# A nanobody against a DUF2635 protein

The surface this nanobody covers belongs to a DUF2635 domain-containing protein from Desulfovibrionales. It takes in a loop rich in charged residues, a short strand, one face of a helix and the tail beyond it.

Target: MAQNTLYLKPAKGRVVRDPRDGKALPEHGKPVLATSYWTRRLRDGDVEKTTAQAVKKAEDALAKIAKEE

Starting nanobody: QVQLVESGGGSVQAGGSLRLSCAASGKTEDIYAMGWFRQAPGKEREGVAALFTFTGGTYYADSVKGRFTVSLDNAKNTVYLQMNSLKPEDTALYYCAASIPYDLRLLRPKNYNYWGQGTQVTVSA

This is the structural model for those sequences.
Amino acid sequence: MAQNTLYLKPAKGRVVRDPRDGKALPEHGKPVLATSYWTRRLRDGDVEKTTAQAVKKAEDALAKIAKEE
Amino acid sequence: QVQLVESGGGSVQAGGSLRLSCAASGKTEDIYAMGWFRQAPGKEREGVAALFTFTGGTYYADSVKGRFTVSLDNAKNTVYLQMNSLKPEDTALYYCAASIPYDLRLLRPKNYNYWGQGTQVTVSA
């Protein structure tokens, strides 16, 4: 699973949706598969690379605050 | 599609330990989260422990924090639940679940697309 993974977040002011689940990329970023779709979003400036460490840090902080519905 | 197979359930005396395993197979590259849920007779299914599969972050229900540990062996696509200091109140059918949609609320059963058949854990006084 990890070998073809990118960690991407939306570029400033952009809303970019993941075709896999139909949801917008979170501002803190998330893992995606390194497909031609995401490679093109990078090249066109719609998304920016981040790191697994940065995403994990944000997930750890935000998951503690998120409540069940 | 994703298939989940649980194992490791059984009977144990209060204070004992058990380790549950959940092997995931099929199209697993899309799985964003995996978690353990449990359901006792007459009660609603509740989240126990879960993790983000890519980053490894974990989340626990308050009732099990400090006693249970969820972990992932990515090479084997297997998630584990180490259950220590077991109590009669932990008696339940334990389910493994996997989620593809990204969501920060990891203990919410509605967020999970795939479910195992469950493994029984019984803790006697």

The structures and binding effects here are model predictions, and experiments might show otherwise. Numbering is sequential along each chain, with no antibody scheme, and residues are the binder's unless marked as the target's. Each trial starts from the best design so far, and its substitutions are kept only if the prediction improves.

## CDR2 and the target helix

Is the Y59K variant predicted to be the better binder?

Prediction: Yes, so Y59K is kept. In CDR2, Y59 only grazes target A63. Lysine hydrogen-bonds to the backbone of target A63 and A66 and forms a salt bridge with target E68, which L107 and R108 now also engage. A long, positive side chain probably suits the exposed carbonyls at the helix end and the acidic tail.

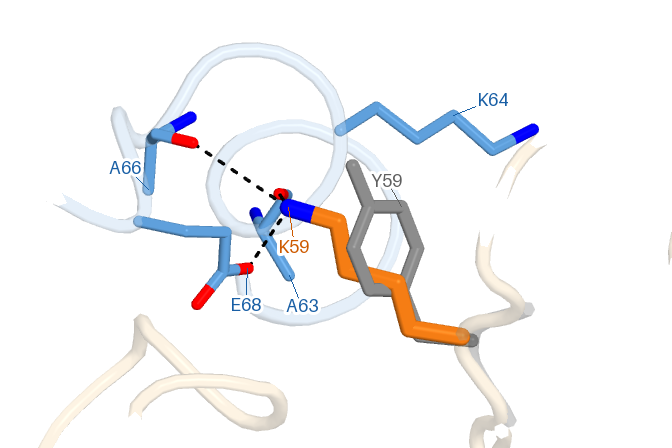
Y59K beside target A63, K64, A66 and E68, with the old side chain gray, the new one orange and target residues blue. These views use one predicted model apiece and draw its polar contacts as dashes; the text counts only contacts that most of the models share.

Would one anticipate the G57S variant to bind less well than the best design so far?

Prediction: No, better binding is anticipated, and G57S stays. Glycine hardly reaches target K56 and D60. Serine hydrogen-bonds to target E59, D60 and the K56 backbone, suggesting that a small hydroxyl fits well against this acidic stretch.

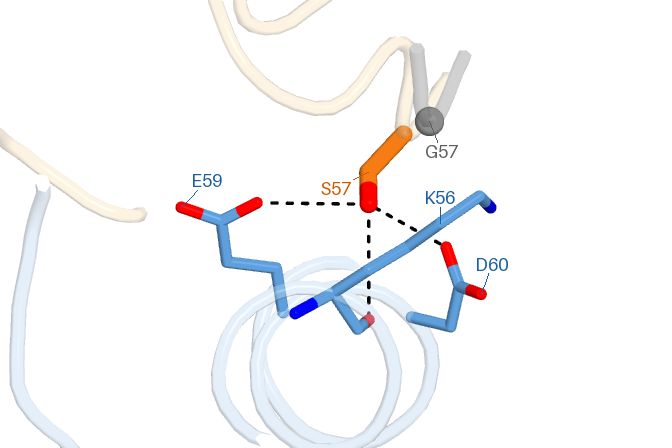
G57S with target K56, E59 and D60.

## CDR3 and its neighbors, from target loop to tail

If F52V, Y102N and R105T were made together, would the modelled binder be stronger or weaker?

Prediction: Much weaker, with no reliable pose. Beforehand, F52 rests on target E59 and R105 on target K67 and E68. Y102 lies against target P26, K30 and E59, hydrogen-bonds to target H28 and E59, and holds target D21 and K23 through its backbone. All three side chains shrink, and their effects cannot be separated here.

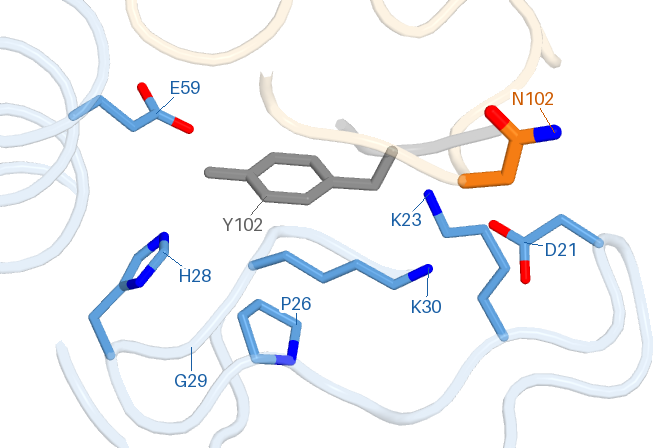
Y102N, laid onto the earlier design's pose, with target D21, K23, P26, H28, K30 and E59.

True or false: D103N would boost predicted affinity.

Prediction: False; it goes down. D103 forms a salt bridge with target K23, which neutral asparagine only brushes, and L104 loses contact with target E59. The missing charge pair is a plausible cost in this setting.

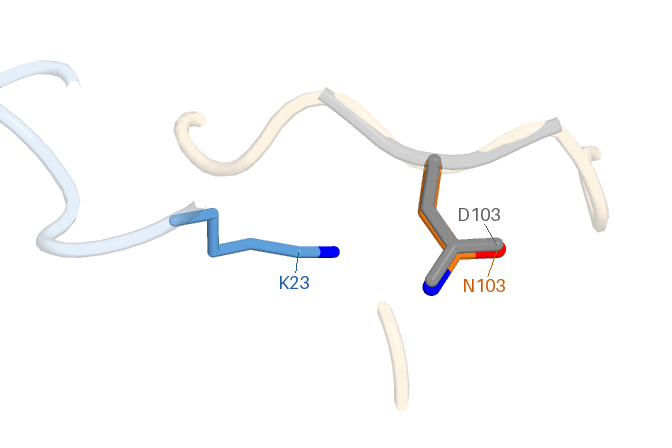
D103N with target K23.

Consider R108K. Does it raise, lower or preserve predicted binding?

Prediction: It lowers it. Lysine keeps the backbone hydrogen bond to target E68 and still touches target E69, but loses arginine's packing against the former and its hydrogen bond to the latter's backbone. Positive charge alone apparently cannot replace arginine's broader tip.

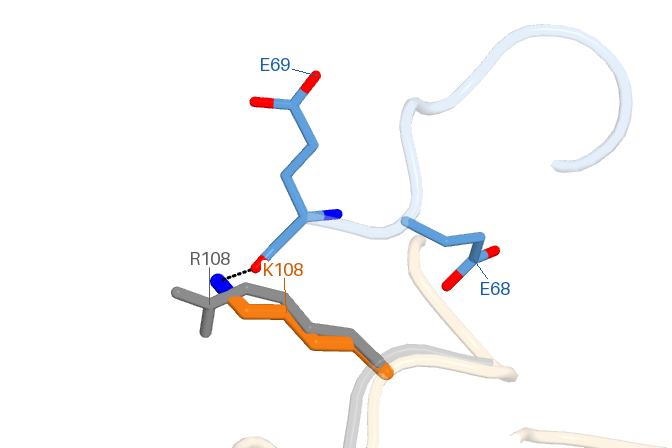
R108K with target E68 and E69.

What is the expected effect of D30N, S57R and R105H together?

Prediction: Sharply diminished binding, and the complex can no longer be placed with confidence. D30N removes the charge that pairs with target R20, S57R puts bulk where serine bonds to the helix, and R105H shortens a side chain lying along target K67 and E68. Any of them could contribute.

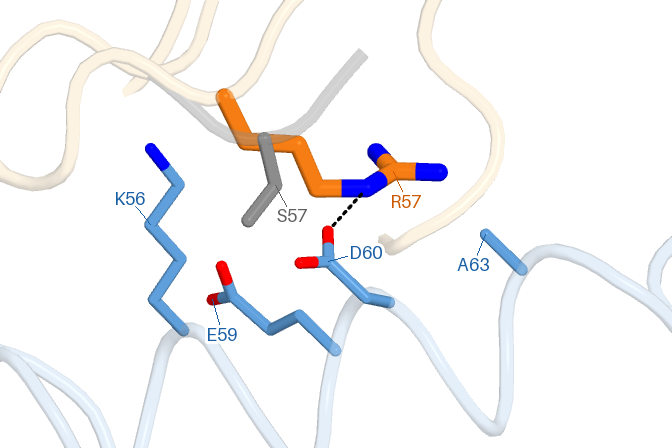
S57R with target K56, E59, D60 and A63.

Is the variant with T58E, L104N and R105S predicted to be the better binder?

Prediction: No, far worse. L104 nestles among target H28, E59, L62 and A63, whereas asparagine retains only target L62. Serine at 105 lets go of the tail, and K59 loses its salt bridge, although R108 gains one with target E69. Position 58 stays marginal, near target D60. Lost packing may explain the drop, but no substitution is isolated.

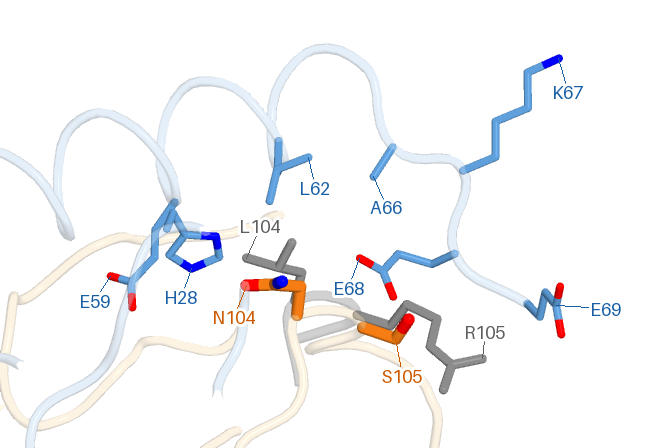
L104N and R105S with target H28, E59, L62, K67 and E68.

## CDR1, CDR3 and the target strand

Would one anticipate the variant with K27R, Y32L and Y102I to bind less well?

Prediction: Yes, far less well, with no dependable pose. K27 has no lasting contact to lose. Y32, however, lies against target K30 and P31 and hydrogen-bonds to the latter's backbone. Leucine and isoleucine offer neither the flat ring nor the hydroxyl of the tyrosines they replace.

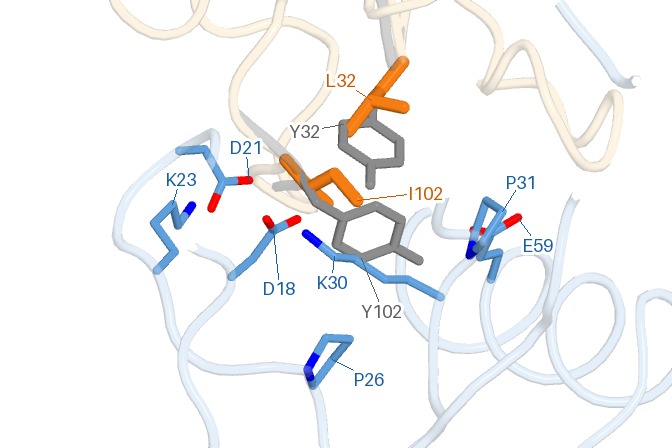
Y102I and Y32L, laid onto the earlier design's pose, with target D21, K23, P26, K30, P31 and E59.

If Y102N alone were made, would the modelled binder be stronger or weaker?

Prediction: Much weaker; this substitution is enough to leave the pose uncertain. Tyrosine spans the gap between the target's loop, strand and helix. Asparagine can form hydrogen bonds, but is probably too short to reach target H28 and E59 while covering target P26 and K30.

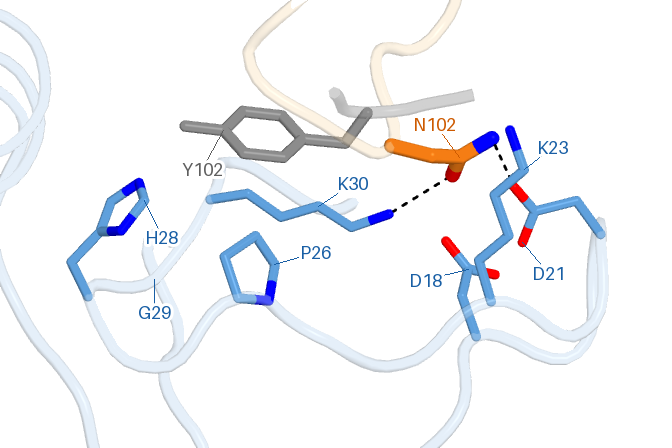
Y102N with target D21, K23, P26, H28 and K30.

True or false: Y32F, K59Y and D103R together would boost predicted affinity.

Prediction: False; it falls steeply, and the pose shifts. F32 touches target P31 without the hydrogen bond. Y59 bonds to the target E59 backbone but gives up the salt bridge to target E68. R103 puts a positive charge beside target K23, probably replacing attraction with repulsion.

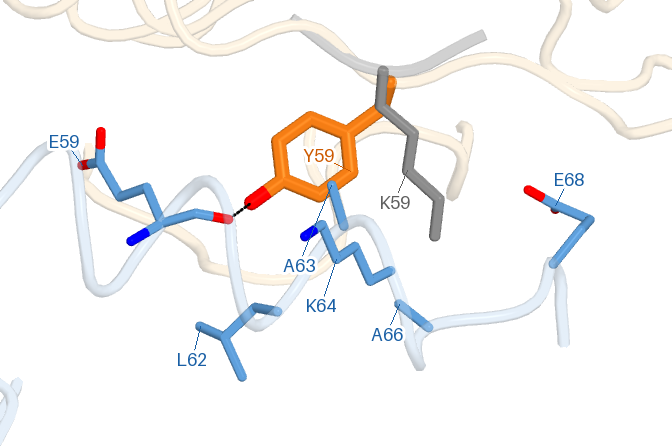
K59Y with target E59, A63, A66 and E68.

Consider K27L, Y32D and D103E. Do they raise, lower or preserve predicted binding?

Prediction: They lower it greatly. Position 27 remains out of steady contact, and E103 preserves the salt bridge to target K23. D32 leaves the strand, and nearby D30 loses its pairing with target R20. The contacts point toward a loosened CDR1, without proving it responsible.

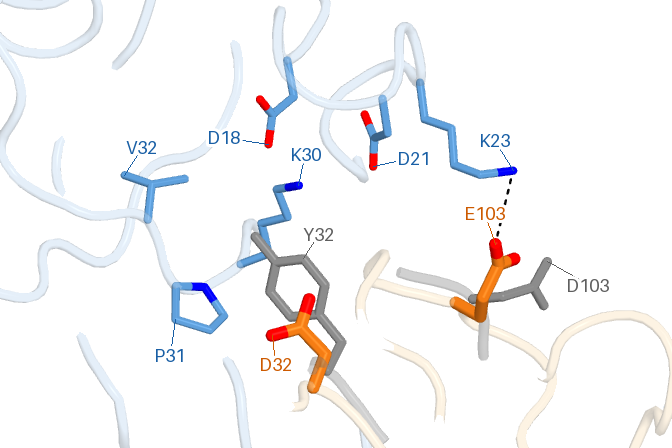
Y32D and D103E with target D21, K23, K30 and P31.

What is the expected effect of Y32F, D103E and L106F together?

Prediction: Greatly diminished binding. F32 still packs against target K30 and P31, E103 still pairs with target K23, and position 106 still only skims target A63 and E68. Backbone partners target P31 and K56 lose their hydrogen bonds from positions 32 and 57, but such modest changes do not readily explain so large a fall.

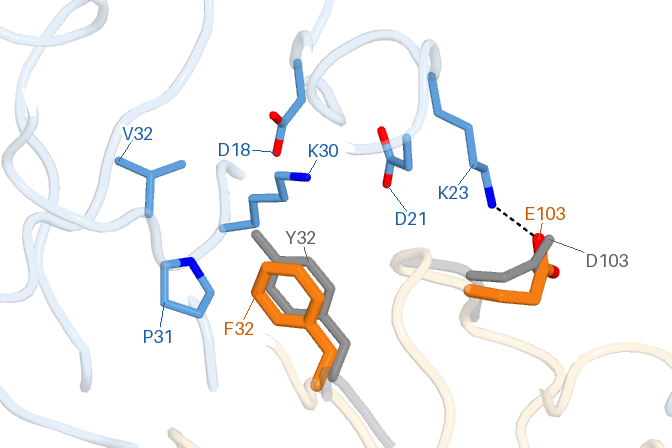
Y32F and D103E with target D21, K23, K30 and P31.

## The target's charged flanks and helix

Is the variant with Y32N, K59D and R108H predicted to be the better binder?

Prediction: No, far worse. N32 scarcely reaches target P31. D59 finds a salt bridge with target K67 but abandons lysine's bonds to the helix end and target E68. H108 has no stable contact, and R105 and L107 also lose interactions with the tail. The new charge pair apparently cannot offset all this.

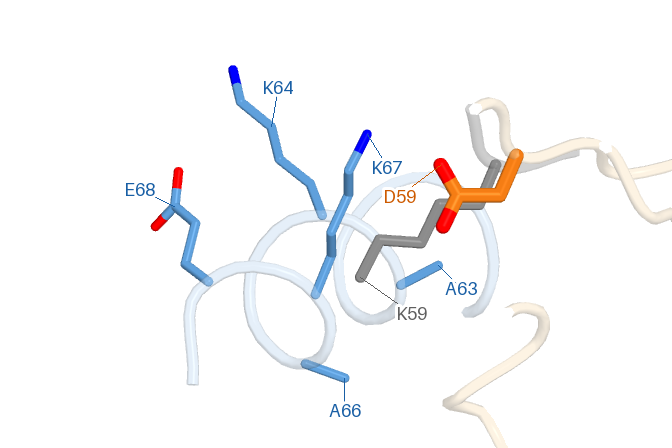
K59D with target A63, A66, K67 and E68.

Would one anticipate the variant with P101K, Y102R and R105Y to bind less well?

Prediction: Yes, far less well, and no trustworthy pose emerges. P101 only grazes target D21 and K23, while R105 lies along the tail. Replacing Y102 may account for the fall, as it does alone with asparagine, though the other substitutions could add to it.

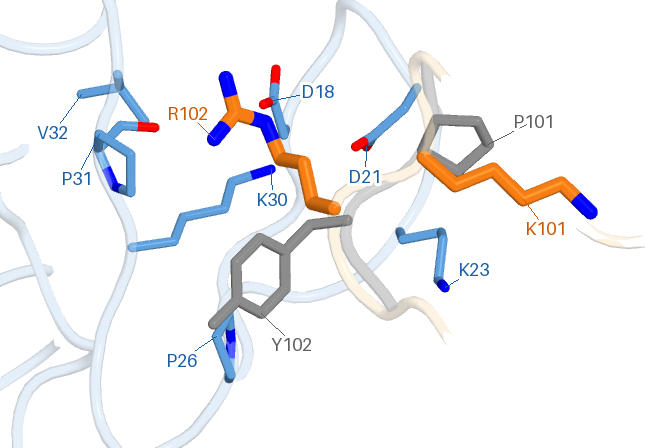
Y102R and P101K, laid onto the earlier design's pose, with target D21, K23, P26 and K30.

If R108Y were made, would the modelled binder be stronger or weaker?

Prediction: Weaker. Tyrosine rests on target E69 but loses the hydrogen bonds to the tail and the packing against target E68. As with lysine, the result suggests that arginine's reach and hydrogen-bonding tip suit this spot.

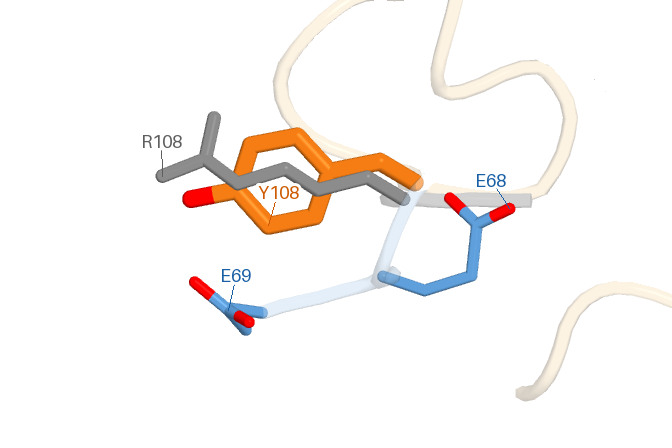
R108Y with target E68 and E69.

True or false: F52R, P101S and D103N together would boost predicted affinity.

Prediction: True, and all three are kept. R52 preserves phenylalanine's packing on target E59 and adds a salt bridge. S101 hydrogen-bonds to target D21 and leans on target K23, both of which proline only brushes. N103 trades the salt bridge to target K23 for a hydrogen bond, while K59 loses its own to target E68. Because D103N alone is predicted worse, its neighbors may compensate or change its setting; none can be credited individually.

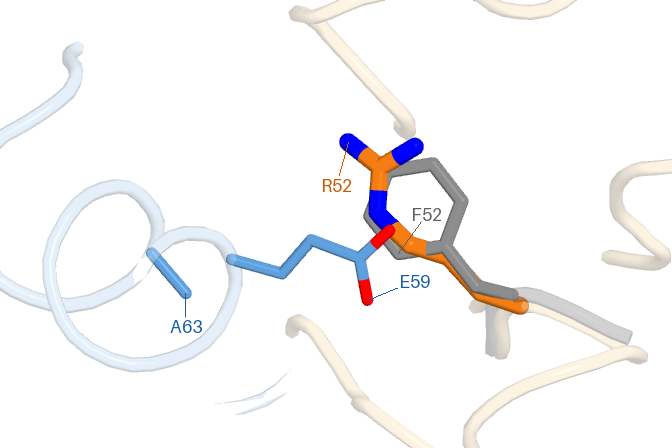
F52R with target E59 and A63.

## The whole interface

The overall best design carries F52R, G57S, Y59K, P101S and D103N. It has a confident pose and is predicted to bind far better than the start.

Its sequence: QVQLVESGGGSVQAGGSLRLSCAASGKTEDIYAMGWFRQAPGKEREGVAALRTFTGSTKYADSVKGRFTVSLDNAKNTVYLQMNSLKPEDTALYYCAASISYNLRLLRPKNYNYWGQGTQVTVSA

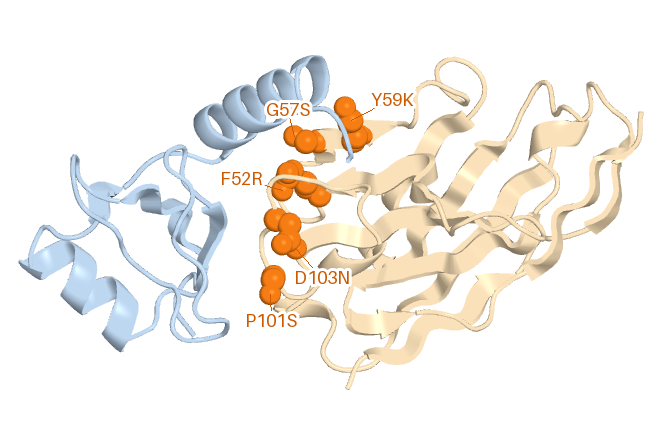
The final complex, with the target pale blue, the binder pale orange and side chains that differ from the start as orange spheres.

The predictions favor a tyrosine at 102, bridging target P26, H28, K30 and E59; every variant replacing it loses a reliable pose. Along the acidic helix they favor a small hydroxyl at 57 and lysine at 59. Arginine at 52 and polar residues at 101 and 103, facing target D21 and K23, are supported only as a group.

Arginine at 108 is preferred to lysine or tyrosine, although it is not among the final design's main contacts. D30 beside target R20, Y32 on the strand, L104 against target L62 and R105 along the tail also seem worth keeping, on the weaker evidence of combined substitutions. The predictions argue for avoiding shortened packing side chains, a lost hydroxyl at 32, and positive charge at 103 beside target K23.